# Side-chain requirements of a nanobody against 2-polyprenyl-6-hydroxyphenol methylase

The starting design was a nanobody of 122 residues, set against 2-polyprenyl-6-hydroxyphenol methylase from Pseudomonadota through all three of its complementarity-determining regions (CDRs). All structures and binding changes described here were computational predictions, not experimental observations.

Target sequence: MSESWDDYAPGWDSNEAVIAYADKAHQALIQVMDPAGFRVLDFGCGTGLLSERLSPSAASIVALDPAPKMIAVLENKGLSNVATITAGLDPKLAAEHPLLTPGFDLIVASSALAFVPDYVETVSLLKQLLKPGGRLIQWDWLKKQDDEGAGFSPHQIRSAMTAAGLVDCTVSTAFSVQAGGDKMDVLMGVARNN

Starting design: QVQLVETGGGLVQAGGSLRLSCAASGNSISRYTLGWYRQAPGKQRELVAAIGILGVAKYADSVQGRFTISRDNAKNAVYLQMNSLTPEDTAVYFCNASVRSRRRGGKLVNYWGQGTQVTVSS

Structure prediction before any mutation:
């Protein structure tokens, strides 16, 4: 059961912390790779803030999110190389959807994987969608071991990516965001499909 | 474990204002979604407002433009400013914190306060 994000769609793109998160995630991506010419999956795309930043350089983007009001905001941005899927990812969709089956050079999951019911299974499905040599990037809140709040420890991200069969996995604290009067750290996990 | 305690309820005249406070303890609320729910006599508990980790808020249609939810992570607190109150706002108001817990296999976990009564007289 996914959280309903639809009622958050108004005001999402104008929130300072949301904008800062998207800007910093995009800058962190650029530091480790050039997305020029890539076929990209934006997993859990929301209103498409990361798709919007990648669209000028990527060859094409498939943006996937189960929240129809979020997808509607993205579609209204008029990004000519972005195609949308309003669905949650499952094994049938991954195996059969014509926008997904060609595979991707890059999959980005920005603040998305913390909200799926089965994290390990979802990472496995994302690995299935990578072309040989393609990379998965995940950004989520840093969680300390004894903390229940949203996010992951570095070990949780590394373990899931490795269990899916991805290689060259790195996990780092990529940036911080000011939110709710607090500085909150964001992990970036990067791994490659053979 | 998060424990939540609401304060600020009471009796107020129609057209008036109240500010509810919810103090959290046992864990930091900074990486939880926070919310206010209400339950009027004979009715089901309903969402009034919620605020995400990054501070984006959502509101029930009946309170949009009149109520404002806010969070202060440094004080470990969440607030509800209620303006232009009407008798239809009379209810017990509950503070909520929620998260999808990786420690519990990704299950959605909810913590609730005991509630505070708001009564709006005509």

Residues were numbered sequentially along each chain, without an antibody numbering scheme. CDR1 lay along the target loop from Asp147 to Ala150. CDR2 met a largely hydrophobic target surface that included Tyr8, Trp12, Val18, Trp141 and Met184, while the arginine-rich CDR3 reached target Glu148 and the loop from Ala114 to Pro117. Each mutant introduced two binder edits into the best design so far, the current lead, and was compared with it.

## 1. Ala50Leu/Arg102Val

In CDR2, Ala50 grazed target Tyr8. In CDR3, Arg102 hydrogen-bonded to the backbone of target Ala114 and Val116 and rested against Phe152. The mutant ranked worse. Leu50 added no contact, and Val102 met target Tyr119 and Phe152 without the hydrogen bonds, whose loss probably contributed.

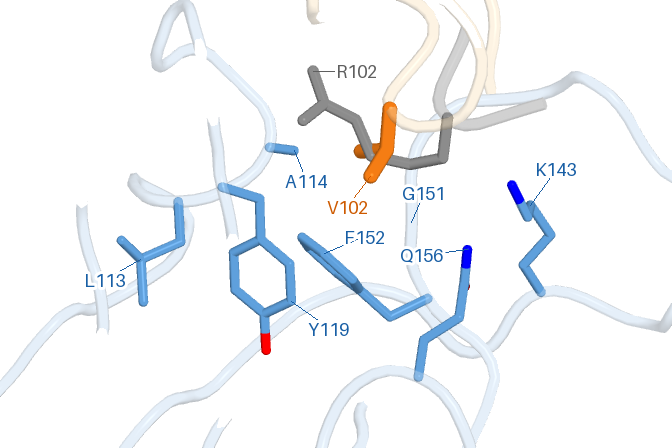
Arg102Val near target Ala114, Tyr119 and Phe152, with the old side chain in gray, the new one in orange and target residues in blue. Here and below, any dashes link polar atoms that lie close in one sampled model; only those that persist from model to model count as bonds in the text.

## 2. Val99Thr/Arg100Pro

Within CDR3, Val99 lay against target residues Glu148 to Ala150, and Arg100 touched target Pro117 and bonded to the Phe115 backbone. The modelled interface deteriorated. Thr99 kept only marginal contact, Pro100 met Phe115 without a hydrogen bond, and in a shifted pose binder Arg104 lost its salt bridge to target Glu148. Proline's rigidity or threonine's polarity may have unsettled the loop.

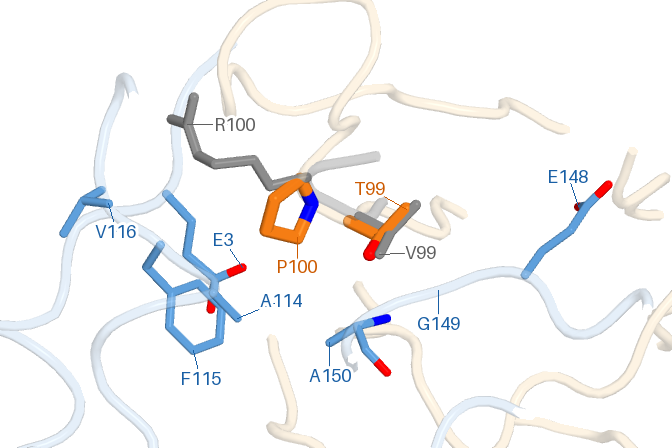
Val99Thr/Arg100Pro with target Phe115 and Glu148 to Ala150.

## 3. Val56Asn/Ser98Ile

Val56 in CDR2 sat among target Tyr8, Trp12 and Asn15, whereas Ser98 in CDR3 had no stable contact. The ranking was essentially unchanged, and the edits were not kept. Asn56 met target Trp12 and Val18, and Ile98 reached Tyr8. Either a compact polar residue was tolerated at position 56 or the edits offset each other.

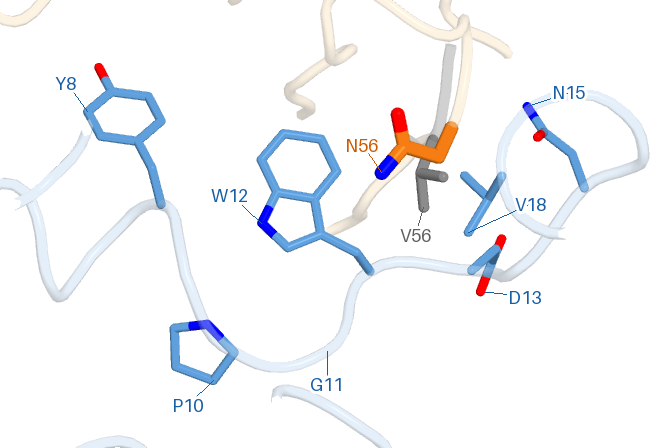
Val56Asn among target Tyr8, Trp12, Asn15 and Val18.

## 4. Gly55Asn/Ser98Ala

Gly55 in CDR2 only brushed target Asn15, and binder Ser98 had no lasting partner. This mutant was expected to be a much weaker binder. Asn55 skimmed target Asn15 and Gly180, and Ala98 remained unengaged, so the contacts explained little. The CDR2 turn may have needed a backbone geometry that glycine adopts most easily.

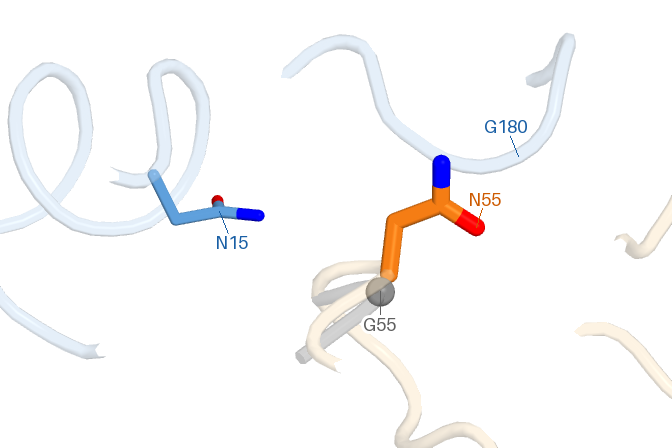
Gly55Asn beside target Asn15 and Gly180.

## 5. Tyr32Ser/Ser101Asp

Tyr32 in CDR1 covered target Glu148 and Gly149 and hydrogen-bonded to the glutamate, which Ser101 in CDR3 touched lightly. The pair was expected to reduce affinity. Ser32 bonded to the Glu148 backbone but lacked the ring's packing, and Asp101 found no partner. Lost surface coverage and an unpaired charge near an acidic loop were both plausible causes.

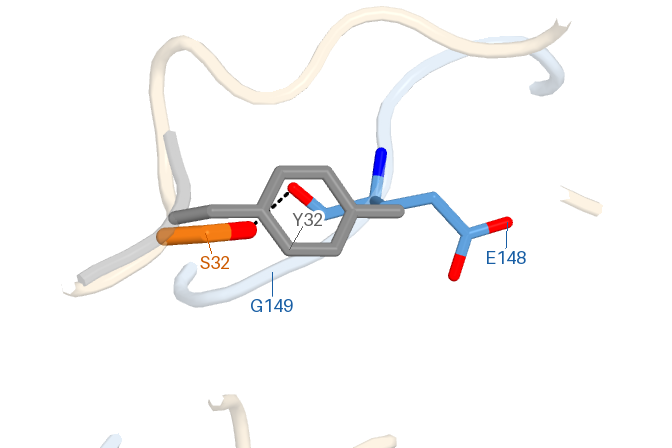
Tyr32Ser against target Glu148 and Gly149.

## 6. Gly52Ala/Ser98Asn

Gly52 in CDR2 made only glancing contact with target Tyr8, and binder Ser98 made none that persisted. The modelled interface improved, and the mutant became the current lead. Ala52 now pressed against Tyr8, Asn98 grazed target Met1, and binder Leu54 gained target Tyr21. The added methyl group probably filled a small gap, although its effect was not isolated.

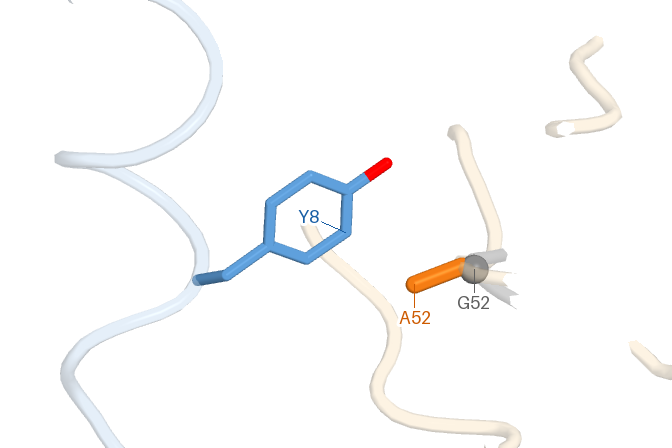
Gly52Ala beside target Tyr8.

## 7. Arg103Asp/Asn110Asp

Of these CDR3 residues, Arg103 leaned on target Asp146 and Asn110 had no steady partner. The mutant ranked better, and both edits were carried forward. The pose shifted, placing Asp103 against target Pro66 and Pro117 and restoring a salt bridge from binder Arg31 to target Asp147. Asp110 remained unengaged. Since neither aspartate formed a salt bridge to the target, the benefit may have come from the repositioning.

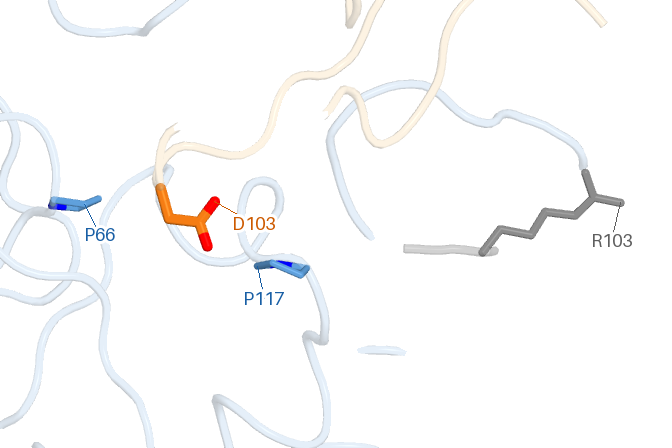
Arg103Asp near target Pro66 and Pro117, with the old binder laid onto the new pose.

## 8. Ala52Pro/Leu54Trp

Ala52 rested on target Tyr8. Leu54, also in CDR2, nestled among target Ala17, Val18, Tyr21 and Trp141, its backbone bonded to Asn15. Predicted affinity fell sharply. Pro52 kept Tyr8, while Trp54 exchanged Ala17 for target Trp12 and lost the backbone bond. A rigid proline, a bulky indole or both may have distorted a closely fitted loop.

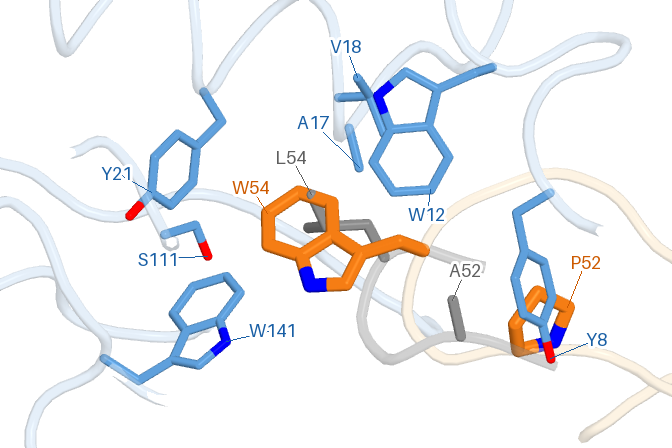
Ala52Pro/Leu54Trp among target Tyr8, Trp12, Val18, Tyr21 and Trp141.

## 9. Leu54Ile/Arg104Ser

Leu54 occupied the same hydrophobic patch, while Arg104 in CDR3 no longer held a stable contact. The mutant ranked about level with the current lead, which was retained. Ile54 kept target Ala17, Val18 and Trp141, traded Tyr21 for Trp12 and lost the Asn15 bond; Ser104 had no partner. An aliphatic side chain of leucine's size thus appeared adequate, even without that bond.

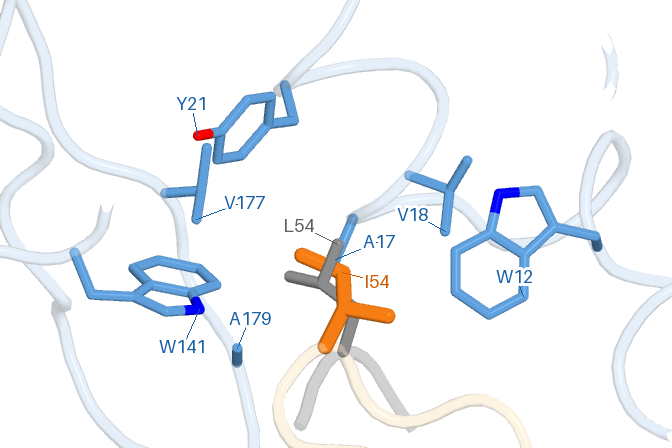
Leu54Ile among target Trp12, Ala17, Val18, Tyr21 and Trp141.

## 10. Ile53Leu/Tyr111Glu

Ile53 in CDR2 contacted target Trp141 and Met184, and Tyr111 in CDR3 hydrogen-bonded to target Glu148. The modelled interface deteriorated severely. Leu53 retained only Trp141, and Glu111 made no lasting contact. Poorer hydrophobic fit and repulsion between the two glutamates could each have contributed.

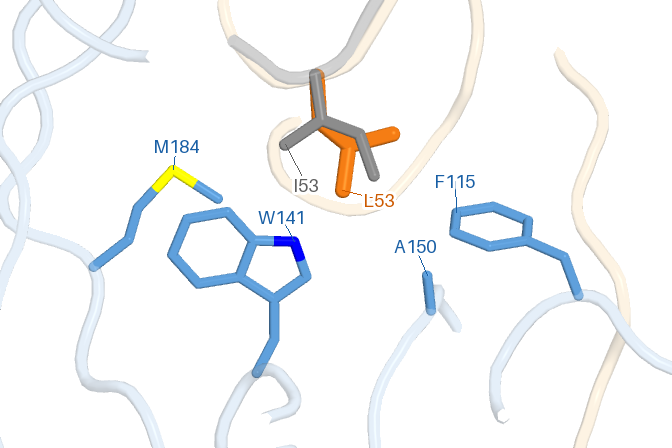
Ile53Leu with target Phe115, Trp141, Ala150 and Met184.

## 11. Tyr32Leu/Ser101Trp

Tyr32 lay over target Glu148 and Gly149, now bonding to the latter's backbone, and Ser101 just reached target Trp5, Phe115 and Pro117. The edits were expected to enhance affinity, and this mutant became the current lead. Leu32 kept only Gly149, but Trp101 spread across target Phe115, Val116 and Pro117. Covering this nonpolar stretch with an indole was the likelier source of the gain, though the edits were not tested separately.

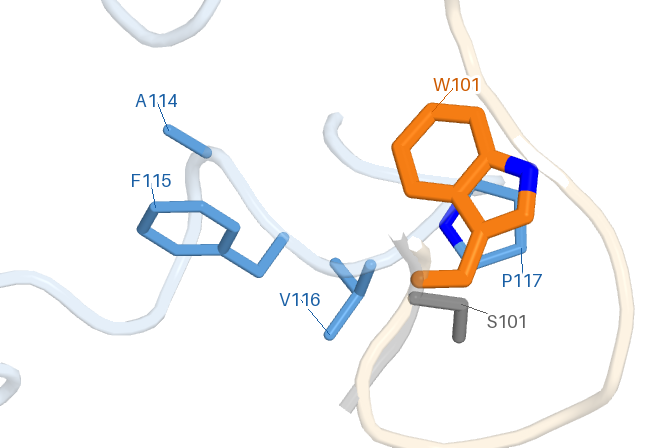
Ser101Trp against target residues Ala114 to Pro117.

## 12. Val56Leu/Lys107Met

Val56 still touched target Tyr8, Trp12 and Asn15, and Lys107 in CDR3 formed a salt bridge with target Glu3. A weaker binder was predicted. Leu56 exchanged Asn15 for target Gly11, and uncharged Met107 lost Glu3. Besides the missing salt bridge, the longer leucine may have displaced CDR2, since binder Leu54 lost target Tyr21.

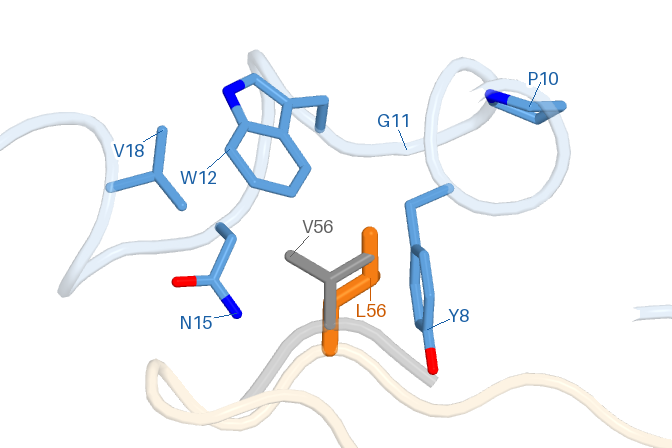
Val56Leu near target Tyr8, Gly11, Trp12 and Asn15.

## 13. Trp101Ser/Arg102Val

Trp101 covered target Phe115 to Pro117. Arg102 by now lay against target Trp5 and Phe115, with a salt bridge to Asp65 and a main-chain hydrogen bond to Phe115. Replacing both gave a mutant that ranked worse. Neither new residue held a contact, and binder Arg104 lost target Pro117 and its salt bridge to Asp118, suggesting that the original pair anchored this part of CDR3.

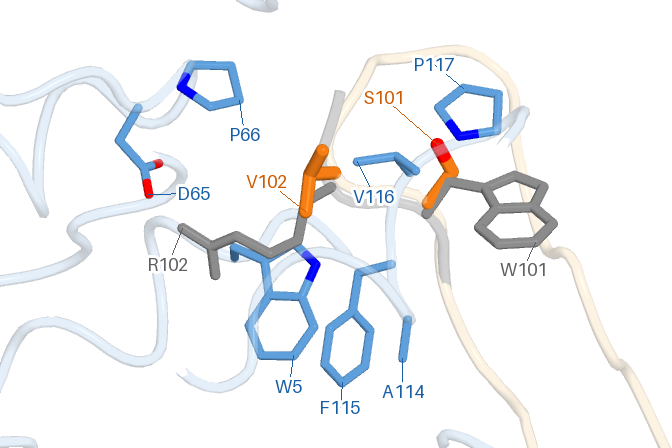
Trp101Ser/Arg102Val with target Trp5, Asp65 and Phe115 to Pro117.

## 14. Leu32Ile/Lys107Arg

Leu32 rested on target Gly149, and Lys107 paired with target Glu3. The mutant ranked far worse, conservative though both edits were. Ile32 only skimmed target Glu148 and Gly149, Arg107 formed no salt bridge, and binder framework residue Tyr37 lost its hydrogen bond to Glu3. Side-chain shape seemed to matter beyond hydrophobicity or charge at one or both sites.

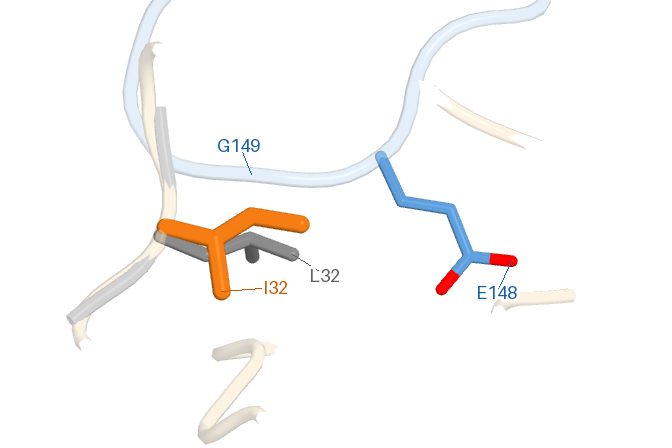
Leu32Ile beside target Glu148 and Gly149.

## 15. Leu108Pro/Tyr111Phe

In CDR3, Leu108 brushed target Gly149, while Tyr111 lay against target Glu148 and hydrogen-bonded to it. Expected affinity hardly changed, and the current lead stood. Pro108 had no stable contact, and Phe111 kept the ring against Glu148 without the bond. The tyrosine hydroxyl therefore appeared dispensable.

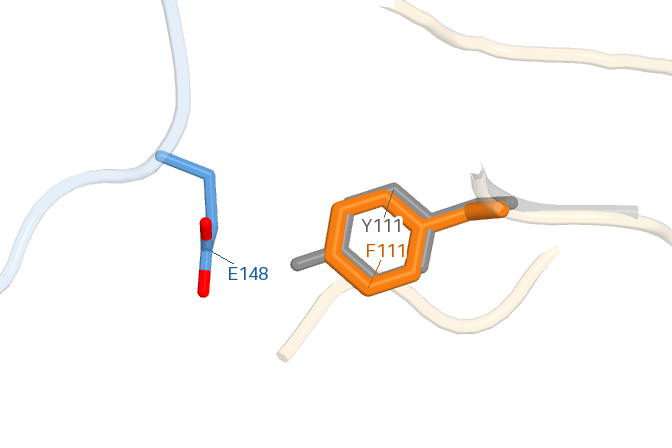
Tyr111Phe against target Glu148.

## 16. Val56Trp/Trp101Val

Val56 adjoined target Tyr8, Trp12 and Asn15, and Trp101 spanned target Phe115 to Pro117. Exchanging them was expected to reduce affinity greatly. Trp56 bonded to the backbone of target Tyr8 and Pro10 but left Trp12 and Asn15, while Val101 reached only Pro117. Bulk had probably been moved from a site that used it to one with little room.

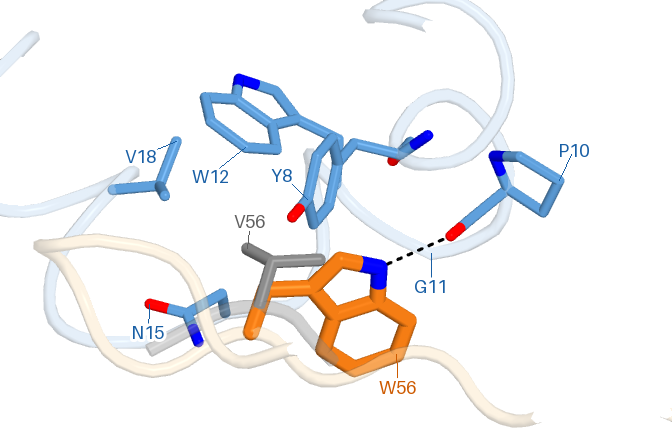
Val56Trp near target Tyr8, Pro10, Gly11 and Trp12.

## 17. Ile51Ser/Val56Leu

Ile51 in CDR2 had slight contact with target Tyr8, which Val56 engaged along with Trp12 and Asn15. The modelled interface deteriorated. Ser51 remained peripheral, Leu56 again traded Asn15 for target Gly11, and binder Ile53 and Leu54 lost target Met184 and Tyr21, respectively. The recurrence pointed to crowding by leucine, although removing Ile51 may also have loosened the nanobody's own packing.

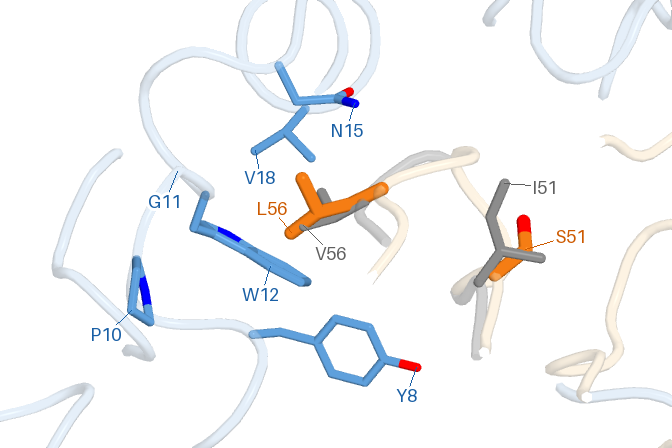
Ile51Ser/Val56Leu with target Tyr8, Gly11, Trp12 and Asn15.

## The final design and the target's preferences

The best design was mutant 11, which carried Tyr32Leu/Gly52Ala/Ser98Asn/Ser101Trp/Arg103Asp/Asn110Asp. It ranked far better than the starting design, and its interface was predicted with confidence.

Final design: QVQLVETGGGLVQAGGSLRLSCAASGNSISRLTLGWYRQAPGKQRELVAAIAILGVAKYADSVQGRFTISRDNAKNAVYLQMNSLTPEDTAVYFCNANVRWRDRGGKLVDYWGQGTQVTVSS

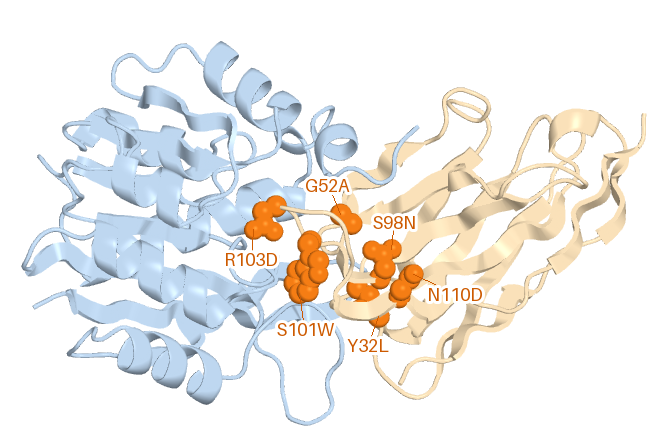
The final complex, with the target in pale blue, the binder in pale orange and side chains that differ from the start as orange spheres.

Because edits came in pairs, preferences at single positions remained inferences. In CDR2, the predictions favored closely fitted side chains of modest size: Ala52 on target Tyr8, Ile53 on target Trp141 and Met184, and leucine or isoleucine at position 54 against target Val18 and Trp141. They also favored keeping glycine at position 55 and a compact residue such as valine at 56.

In CDR3, they favored a large aromatic residue at position 101 over target Phe115 to Pro117, with Arg102 and Lys107 paired to target Asp65 and Glu3, respectively. Either tyrosine or phenylalanine served at position 111 beside target Glu148. Binder Leu32 and Val99 lined the same target loop, as did Arg31, which made extensive contacts but was never edited.

The changes to avoid, on these predictions, were added bulk at binder positions 54 to 56, proline at 52 or 100, serine or isoleucine at 32, small residues at 101 and 102, replacement of Lys107, and an acidic side chain facing target Glu148.